# Mutational analysis of a two-sided helical interface on adenylylsulfate kinase

The target is adenylylsulfate kinase from Actinomycetes, an enzyme that phosphorylates adenylyl sulfate in sulfate assimilation; the sequence used here may be one domain of a longer protein.

Target sequence: MLDGCVIVTGMPGAGKSTVSTLAARLLPRAARVKGDDVNQMILTGRVPFNAEPVDEADRQDGLCNLNMATLANNFVDYRFTVFMDTVVADRAEFDQLIGLLAARPVRMVVLAPGIQVCRDRNATRDPSERFDFDGYEHLDARMREDLAEFAWWYDTSAVTPEETAARLVTEAERRCPALGQ

The site combines two helical stretches of the target, one with Leu22, Arg25 and Leu26, the other with Glu162, Glu163, Ala166, Arg167 and Thr170. Loop residues Leu27, Pro28, Ala158, Val159 and Thr160 complete it. The surface is therefore mixed: greasy patches lie beside charges of both signs.

The binder is a 64-residue minibinder.

Starting sequence: SNSGLTEEEQEAIREEIEELRALKAALFEELIEGFDDMSDEEAEEYRAAILEVAAMIFELIDML

This is the structural model for those sequences.
């Protein structure tokens, strides 16, 4: 039985929310912690990533990671498997998030349906859910460089979200490196 | 890919994959929509069926 915290990451539009939800449904005790939901708890004074002032944007990004990790740690303490749905863009963000997670084991899966699939999905989202982003090639290259040794890089280009979730639940323990030791 | 398959055999496999995908989607829908009224045993039966169908789909994809 898949246990602990599973970070489900990927570029905007990779299917993280759909796949993490379906994967949770395939387990008897599971929760999903979605970074976008946590970030949207800030109703006033929100400074988005890469916005001015940059120091406040960085502080709020760190606050989002802290809150996500706090929720994940609590759920795992109560014997839930947790799927953490968030973008982990580089090594610095990975190190921060891993340092905040007391939950064990910790695994990371990168959903990789291809850059154009991610771009197309993000562009057709409901405007309220659309992530305003135009650095797909740069983000993909950075994630591949920085996360290669820490994640199962899961090519989902030929499979449905349901199939993706099924393989995630059955194979993550074997395919993901152990993290946070 | 399996270069030993005829075009007819490949198309038959693709058709079987689509039939299994329809079954898998129906099983998922039943699990999600019926969950609150299921026993733990009933829910596990749906999960096991979904995972079995997904494994069959992956085997067929690997043949292409």
């Amino acid at each position: 039985m898949l246990d602990g915290c599973v970070i489900v990451t990927g570029m905007p539009g990779a299917g993280k929310s759909t796949v993490s939800t379906l994967a949770a449904r395939l387990l008897p005790r599971a929760a999903r912690v979605k970074g976008d939901d946590v970030n949207q708890m800030i109703l006033t004074g929100r400074v988005p990533f890469n916005a001015e002032p940059v120091d406040e944007a960085d502080r709020q990004d760190g606050l989002c990671n802290l809150n996500m990790a706090t929720l994940a740690n609590n759920f795992v303490d109560y014997r839930f498997t947790v799927f953490m749905d968030t973008v982990v863009a580089d090594r610095a963000e990975f190190d921060q998030l891993i340092g905040l997670l007391a939950a064990r084991p910790v695994r990371m899966v990168v959903l990789a349906p291809g850059i154009q699939v991610c771009r197309d999905r993000n562009a057709t989202r409901d405007p309220s859910e659309r992530f305003d982003f135009d650095g797909y090639e740069h983000l993909d290259a950075r994630m591949r460089e920085d996360l290669a040794e820490f994640a199962w890089w899961y090519d989902t280009s030929a499979v449905t979200p349901e199939e993706t979730a099924a393989r995630l639940v059955t194979e993550a323990e074997r395919r993901c490196p152990a993290l946070g030791q | 890919s399996n270069s030993g398959l005829t075009e007819e055999e490949q198309e038959a496999i693709r058709e079987e994959i689509e039939e299994l995908r329809a079954l898998k989607a129906a099983l998922f829908e039943e699990l999600i929509e019926g969950f609150d009224d299921m026993s733990d045993e009933e829910a596990e039966e749906y999960r096991a069926a979904i995972l079995e169908v997904a494994a069959m789909i992956f085997e067929l994809i690997d043949m292409l």

Two of its helices face the target. Helix 1 contributes Arg21, Lys24, Phe28 and Ile32; helix 2 contributes Arg47, Ile50, Leu51, Ile57 and Phe58. This design is the first template, and each mutant is compared with the template current at that point. All gains, losses and neutral outcomes described here are computational estimates, as are the structures; none is an experimental measurement.

## 1. Arg47Gln with Ile61Ala

This double mutant ranks far worse than the template, which is retained. In the template, the Arg47 side chain hydrogen-bonds to the target's Arg25 backbone and lies against Leu26 and Leu27. Gln47 still reaches the backbone, at Arg25 and Leu27, and touches Leu26. Ile61 has only light contact with Ala158 and Val159, which Ala61 loses. The smaller side chains may fill the site less well, but the contacts do not explain so large a drop, nor separate the two mutations.

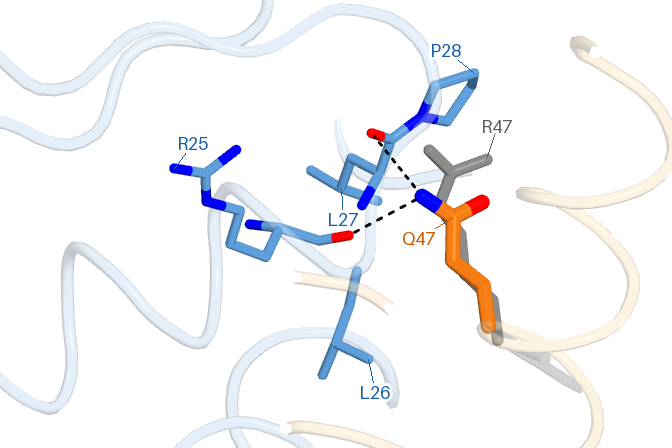
Close-up of Arg47Gln near target residues Arg25, Leu26, Leu27 and Pro28, with the old side chain gray, the new one orange and the target's residues blue. Dashes in these pictures mark polar contacts in a single prediction; the text follows the consensus of the predictions, so the two can differ.

## 2. Leu51Gln

The mutation is predicted to be strongly harmful, so the template stands. Leu51, on helix 2, rests against the target's Ala166 and Thr170. With Gln51 the model gives no dependable placement of the binder, so no new contacts can be read. A likely reason is that a polar amide replaces a greasy side chain where it meets Ala166.

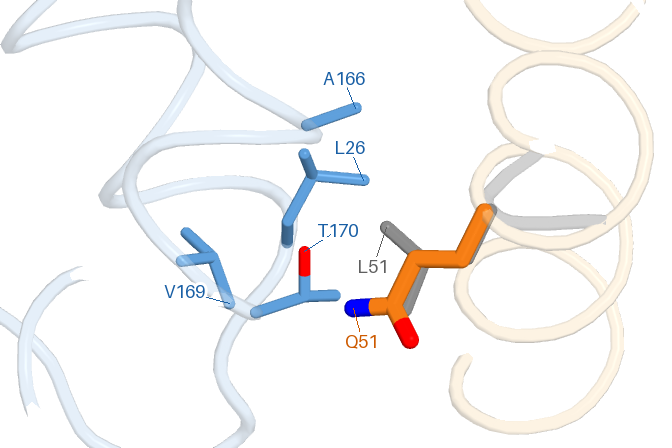
Close-up of Leu51Gln, laid onto the earlier design's pose, with target residues Leu26, Ala166, Val169 and Thr170.

## 3. Ile50Thr

The Thr50 mutant scores far below the template and is not carried forward. Ile50 sits next to Leu51 on helix 2 and contacts the target's Leu26, one greasy side chain against another. The mutant's placement is too uncertain to assign contacts. Threonine is smaller and more polar than isoleucine, which plausibly weakens this pairing.

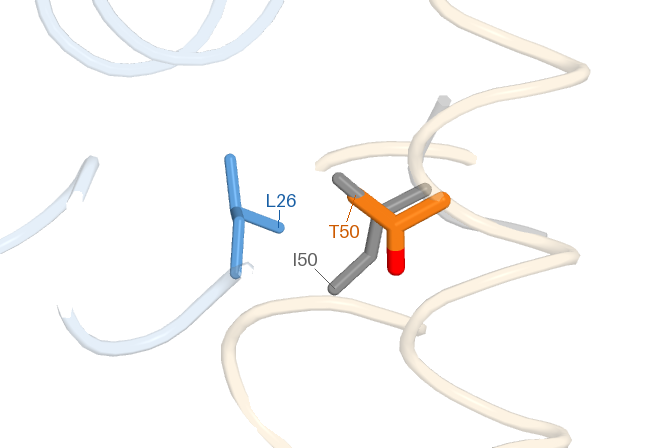
Close-up of Ile50Thr beside target residue Leu26.

## 4. Arg47Val with Phe58Val

A large predicted loss follows from this pair, and the template does not change. Arg47 provides the hydrogen bond to the Arg25 backbone, while Phe58, further along helix 2, covers the target's Val159, Glu163 and Arg167. The mutant has no reliable modelled interface. Valine cannot make the side-chain hydrogen bond of Arg47 and is smaller than phenylalanine; either change could contribute, and the pair cannot be divided.

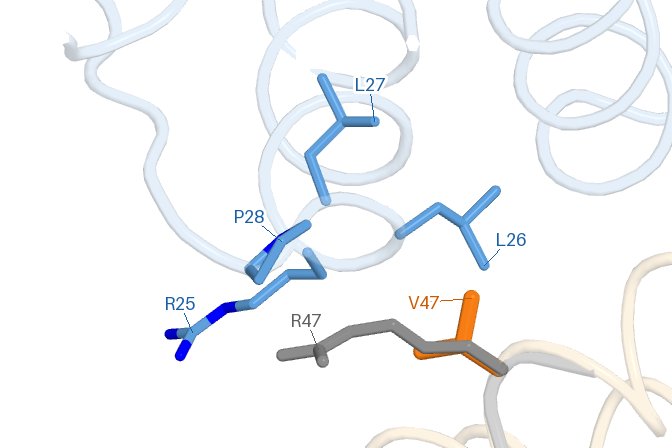
Close-up of Arg47Val, laid onto the earlier design's pose, with target residues Arg25, Leu26, Leu27 and Pro28.

## 5. Leu51Arg

Arg51 ranks far worse than Leu51, and the template keeps its leucine. The original side chain meets Ala166 and Thr170 of the target; for the mutant, the model does not settle on a trustworthy arrangement. Arginine is long and charged, and probably pays a cost when placed against a small, largely uncharged patch.

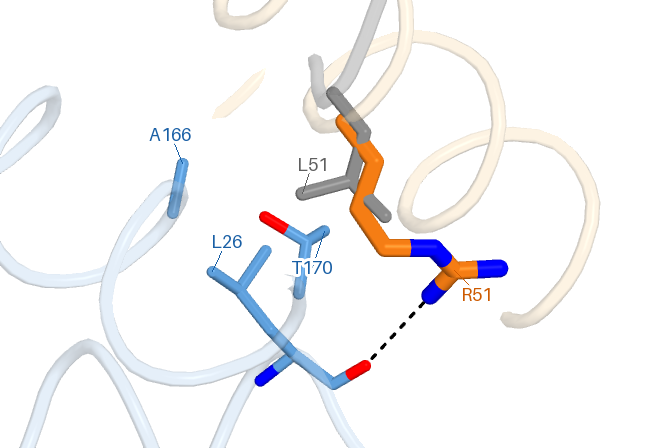
Close-up of Leu51Arg with target residues Leu26, Ala166 and Thr170.

## 6. Arg47Met with Phe58Gln

Far below the template is where this double mutant scores, so neither mutation is kept. Methionine is long and flexible but lacks the polar group with which Arg47 reaches the target's Arg25 backbone. Glutamine replaces the aromatic ring that lies over Val159, Glu163 and Arg167. No interface is modelled with confidence, and the loss may come from either position or both.

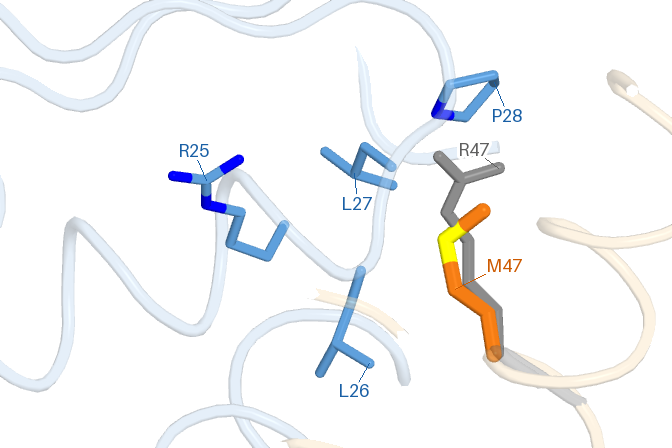
Close-up of Arg47Met, laid onto the earlier design's pose, with target residues Arg25, Leu26, Leu27 and Pro28.

## 7. Arg47Ser

On its own, Arg47Ser is predicted to be very harmful; the template remains as before. Ser47 still touches the target's Leu26, but the hydrogen bond to the Arg25 backbone and the contact with Leu27 are gone. Elsewhere, the binder's Arg21 loses its hydrogen bond to the Ala158 backbone. Serine is probably too short to replace arginine's reach.

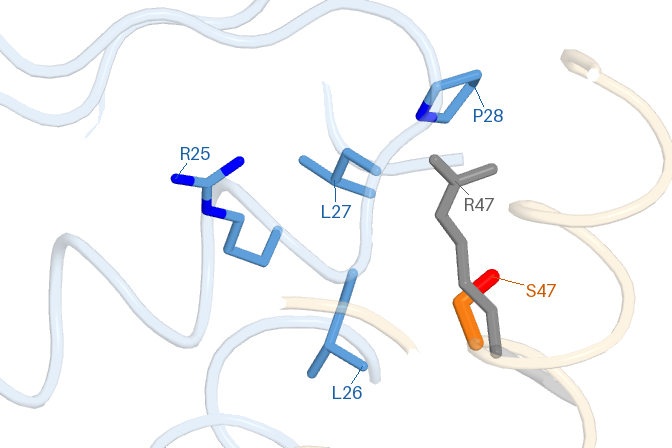
Close-up of Arg47Ser with target residues Arg25, Leu26, Leu27 and Pro28.

## 8. Arg21Ser

This mutant ranks far worse, leaving the template in place. Arg21, on helix 1, forms a salt bridge with the target's Glu163, hydrogen-bonds to the Ala158 backbone and lies against Thr160. The Ser21 model offers no dependable contacts. Serine is short and uncharged, so the loss of the pairing with Glu163 is a plausible cause.

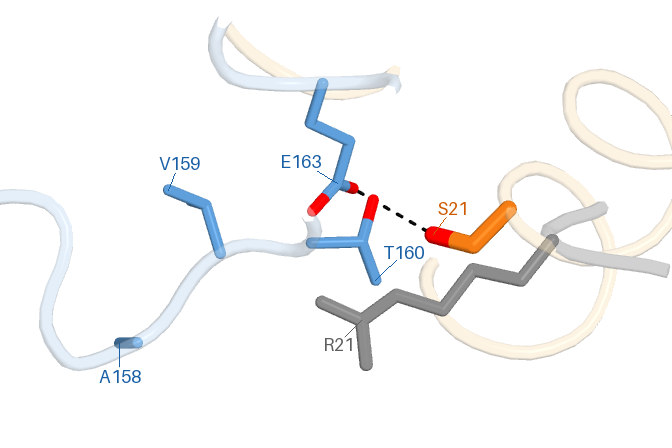
Close-up of Arg21Ser with target residues Ala158, Val159, Thr160 and Glu163.

## 9. Arg47Asp

Reversing the charge at position 47 brings a large predicted loss, and Arg47 is retained. The template's side chain contacts Leu26 and Leu27 and hydrogen-bonds to the Arg25 backbone; the mutant has no settled pose to compare. Aspartate is shorter as well as negative, and the lost reach probably matters, as it may for serine.

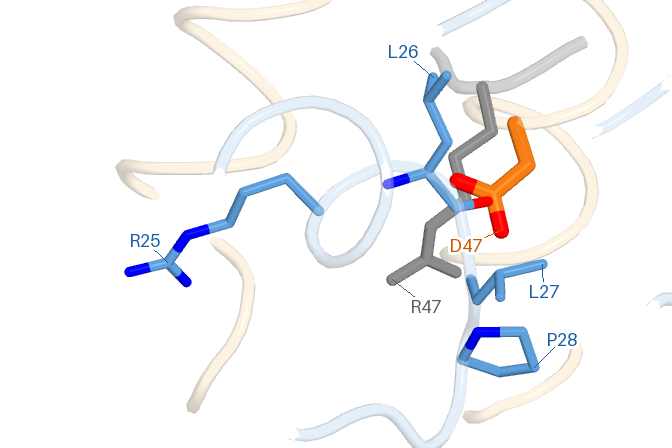
Close-up of Arg47Asp with target residues Arg25, Leu26, Leu27 and Pro28.

## 10. Phe35Tyr with Ile61Met

The double mutant ranks better than the template and becomes the new template. Position 35, on helix 1, has no lasting target contact before or after the mutation. At position 61, on helix 2, the slight contact of Ile61 with the target's Ala158 and Val159 becomes firmer with Met61. Methionine's longer, flexible, greasy side chain may suit this patch, although a contribution from Tyr35 cannot be excluded.

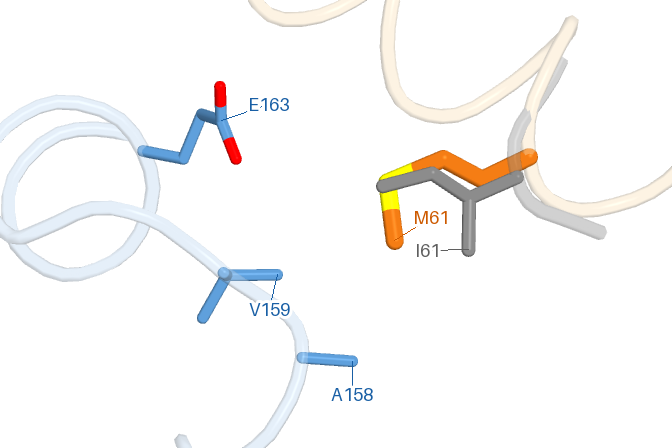
Close-up of Ile61Met with target residues Ala158, Val159 and Glu163.

## 11. Leu51Phe with Phe58Glu

Against the new template, this pair is predicted to be severely harmful and is dropped. Leu51 now touches the target's Leu26 as well as Ala166 and Thr170, and Phe58 contacts Glu163 and Arg167. The mutant's pose is unreliable. A bulkier ring at 51 and a negative charge near Glu163 are both possible causes, which this mutant cannot separate.

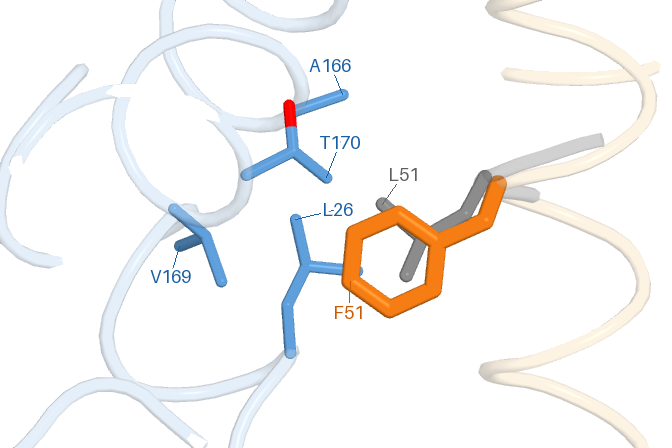
Close-up of Leu51Phe with target residues Leu26, Ala166, Val169 and Thr170.

## 12. Ile13Val with Phe58Glu

Here the mutant ranks worse, though not drastically so, and the template holds. Residue 13, on helix 1, makes no steady target contact in either form. Glu58 gains a salt bridge with the target's Arg167 but also lies near the negative Glu171, and Leu51 loses its contact with Leu26. Repulsion from Glu171 may offset the new salt bridge; Ile13Val may also play a part.

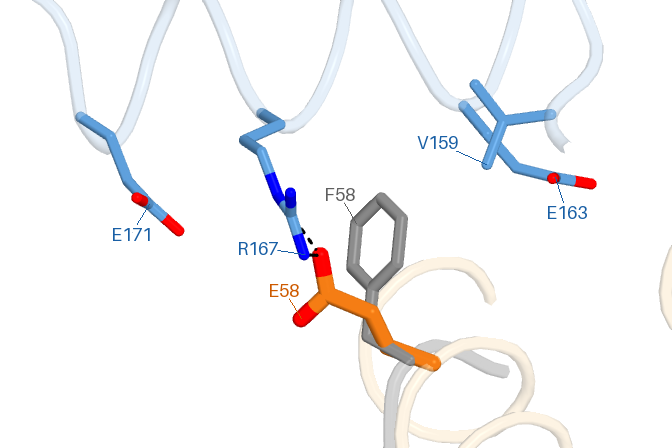
Close-up of Phe58Glu with target residues Val159, Glu163, Arg167 and Glu171.

## 13. Leu51Phe with Asp62Glu

A predicted loss is again the result, and the template is unchanged. Phe51 keeps the contacts of Leu51 with the target's Leu26, Ala166 and Thr170 and adds Val169. Residue 62, also on helix 2, has no steady target contact as Asp or Glu. The contacts therefore do not explain the result: more contact at position 51 does not bring a better ranking.

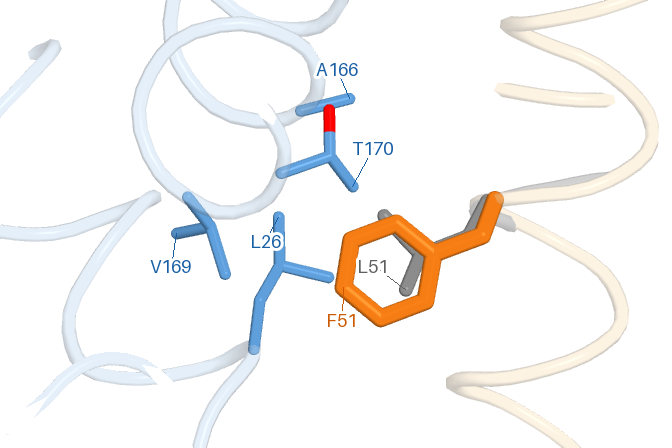
Close-up of Leu51Phe with target residues Leu26, Ala166, Val169 and Thr170.

## 14. Lys24Leu

This single mutation on helix 1 ranks far better, and Leu24 enters the template. Lys24 hydrogen-bonds to the target's Thr160 and forms a salt bridge with Glu163. Leu24 gives up both but still lies against Glu162 and Glu163. Nearby, Leu31 gains contact with Arg25, and Arg47 gains a hydrogen bond to the Leu27 backbone while losing its side-chain contact there; Leu51 no longer touches Leu26. Leucine may benefit from having no charge to strip of water, but the contacts alone do not account for the size of the gain.

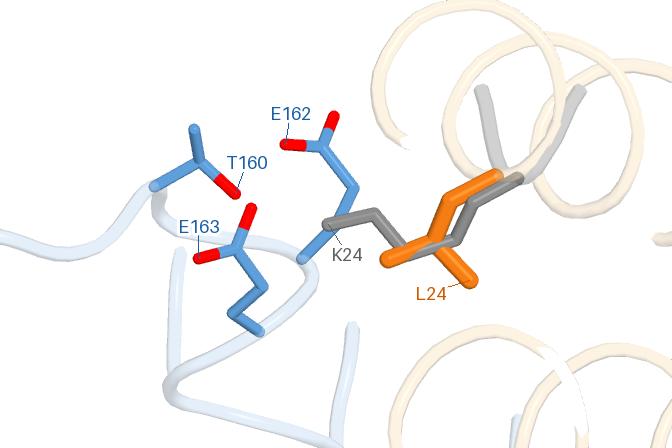
Close-up of Lys24Leu with target residues Thr160, Glu162 and Glu163.

## 15. Arg21Val with Phe58Glu

The pair scores below the template, which keeps Arg21 and Phe58. Val21 has only marginal contact with the target's Thr160 and Glu163, without arginine's salt bridge or its hydrogen bond to the Ala158 backbone. Glu58 pairs with Arg167 but again sits near Glu171, while the binder's Ala25 gains contact with Glu162. The loss of charge at 21 is a reasonable suspect, not an isolated cause.

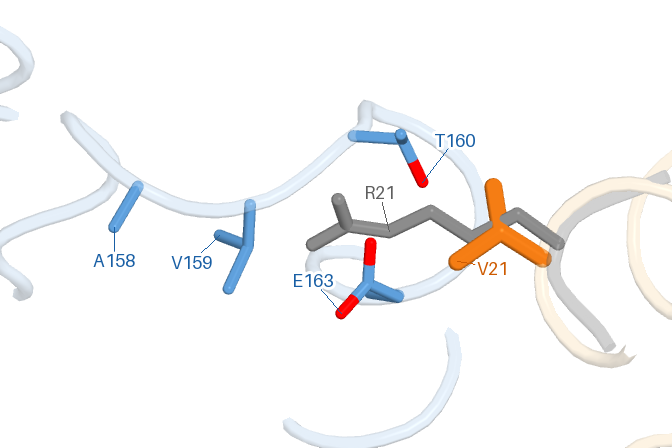
Close-up of Arg21Val with target residues Ala158, Val159, Thr160 and Glu163.

## 16. Arg21Lys

Even with its positive charge preserved, this mutant ranks worse, so Arg21 stays. Lys21 maintains the salt bridge with the target's Glu163 but loses the hydrogen bond to the Ala158 backbone and the contact with Thr160. Met61 also loses contact with Ala158. Charge alone therefore seems insufficient here; arginine's larger polar group probably helps it hold both partners.

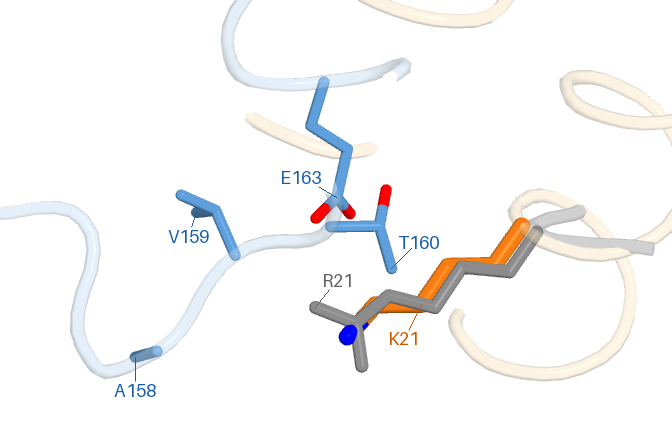
Close-up of Arg21Lys with target residues Ala158, Val159, Thr160 and Glu163.

## 17. Phe58His with Asp62Glu

The combination is predicted to be harmless, ranking level with the template, which is not replaced. His58 loses the steady contacts that Phe58 makes with the target's Glu163 and Arg167, and residue 62 remains without any. Phe58's contacts may thus contribute little, although a small loss at one position could be masked by a small gain at the other.

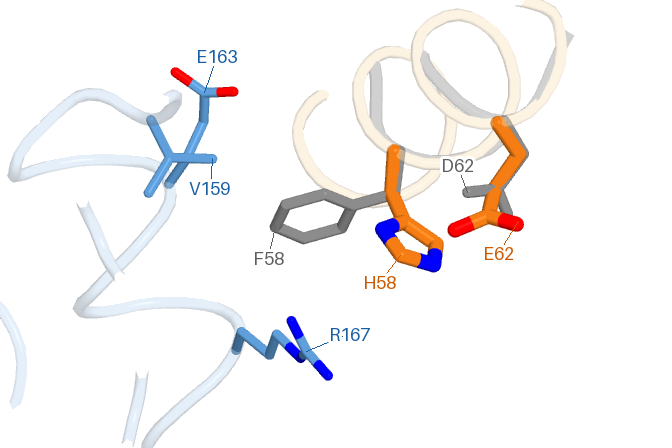
Close-up of Phe58His and Asp62Glu with target residues Val159, Glu163 and Arg167.

## The final design and what the site favors

The best design is the template carrying Phe35Tyr, Ile61Met and Lys24Leu. It ranks far better than the starting design, and its interface is modelled with confidence.

Final sequence: SNSGLTEEEQEAIREEIEELRALLAALFEELIEGYDDMSDEEAEEYRAAILEVAAMIFELMDML

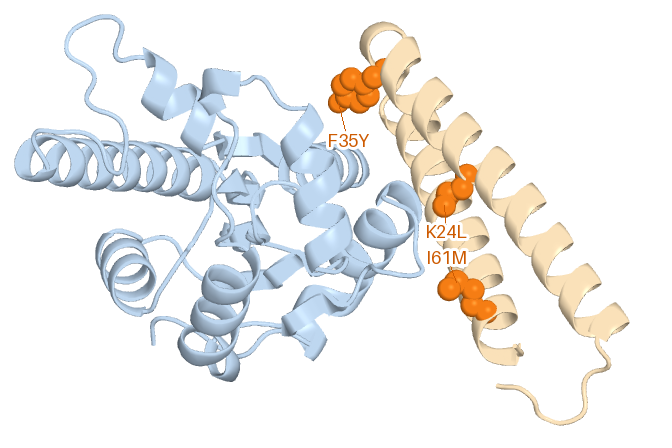
The whole final complex, with the target pale blue, the binder pale orange and the side chains that differ from the start shown as orange spheres.

The predictions favor a binder that sets two arginines around a greasy center. Arg47 should reach the backbone of the target's Arg25 and Leu27: serine and aspartate are each far worse alone, and glutamine, valine and methionine are far worse in pairs. Arg21 should hold both Glu163 and the Ala158 backbone; lysine is worse and serine far worse, while valine is worse alongside a second mutation.

Between them, position 50 favors isoleucine over threonine against Leu26. Position 51 favors leucine against Ala166 and Thr170: polar glutamine and charged arginine are best avoided, and phenylalanine does poorly in both pairs tried. Position 24 strongly favors leucine over lysine, despite the salt bridge given up. Methionine at 61 looks suitable beside Ala158 and Val159, but its gain is shared with Phe35Tyr.

Position 58 is less certain. Valine, glutamine and glutamate appear there only in losing pairs, and glutamate is a doubtful choice near Glu171, whereas histidine is tolerated alongside Asp62Glu. Phe28, Leu31, Ile32 and Ile57 also line the final interface, but they are never mutated, so their importance remains open. Overall, the predictions favor arginine where it can join a charge or exposed backbone, and greasy side chains of fitting size elsewhere; a polar contact is not in itself a reason to keep a residue.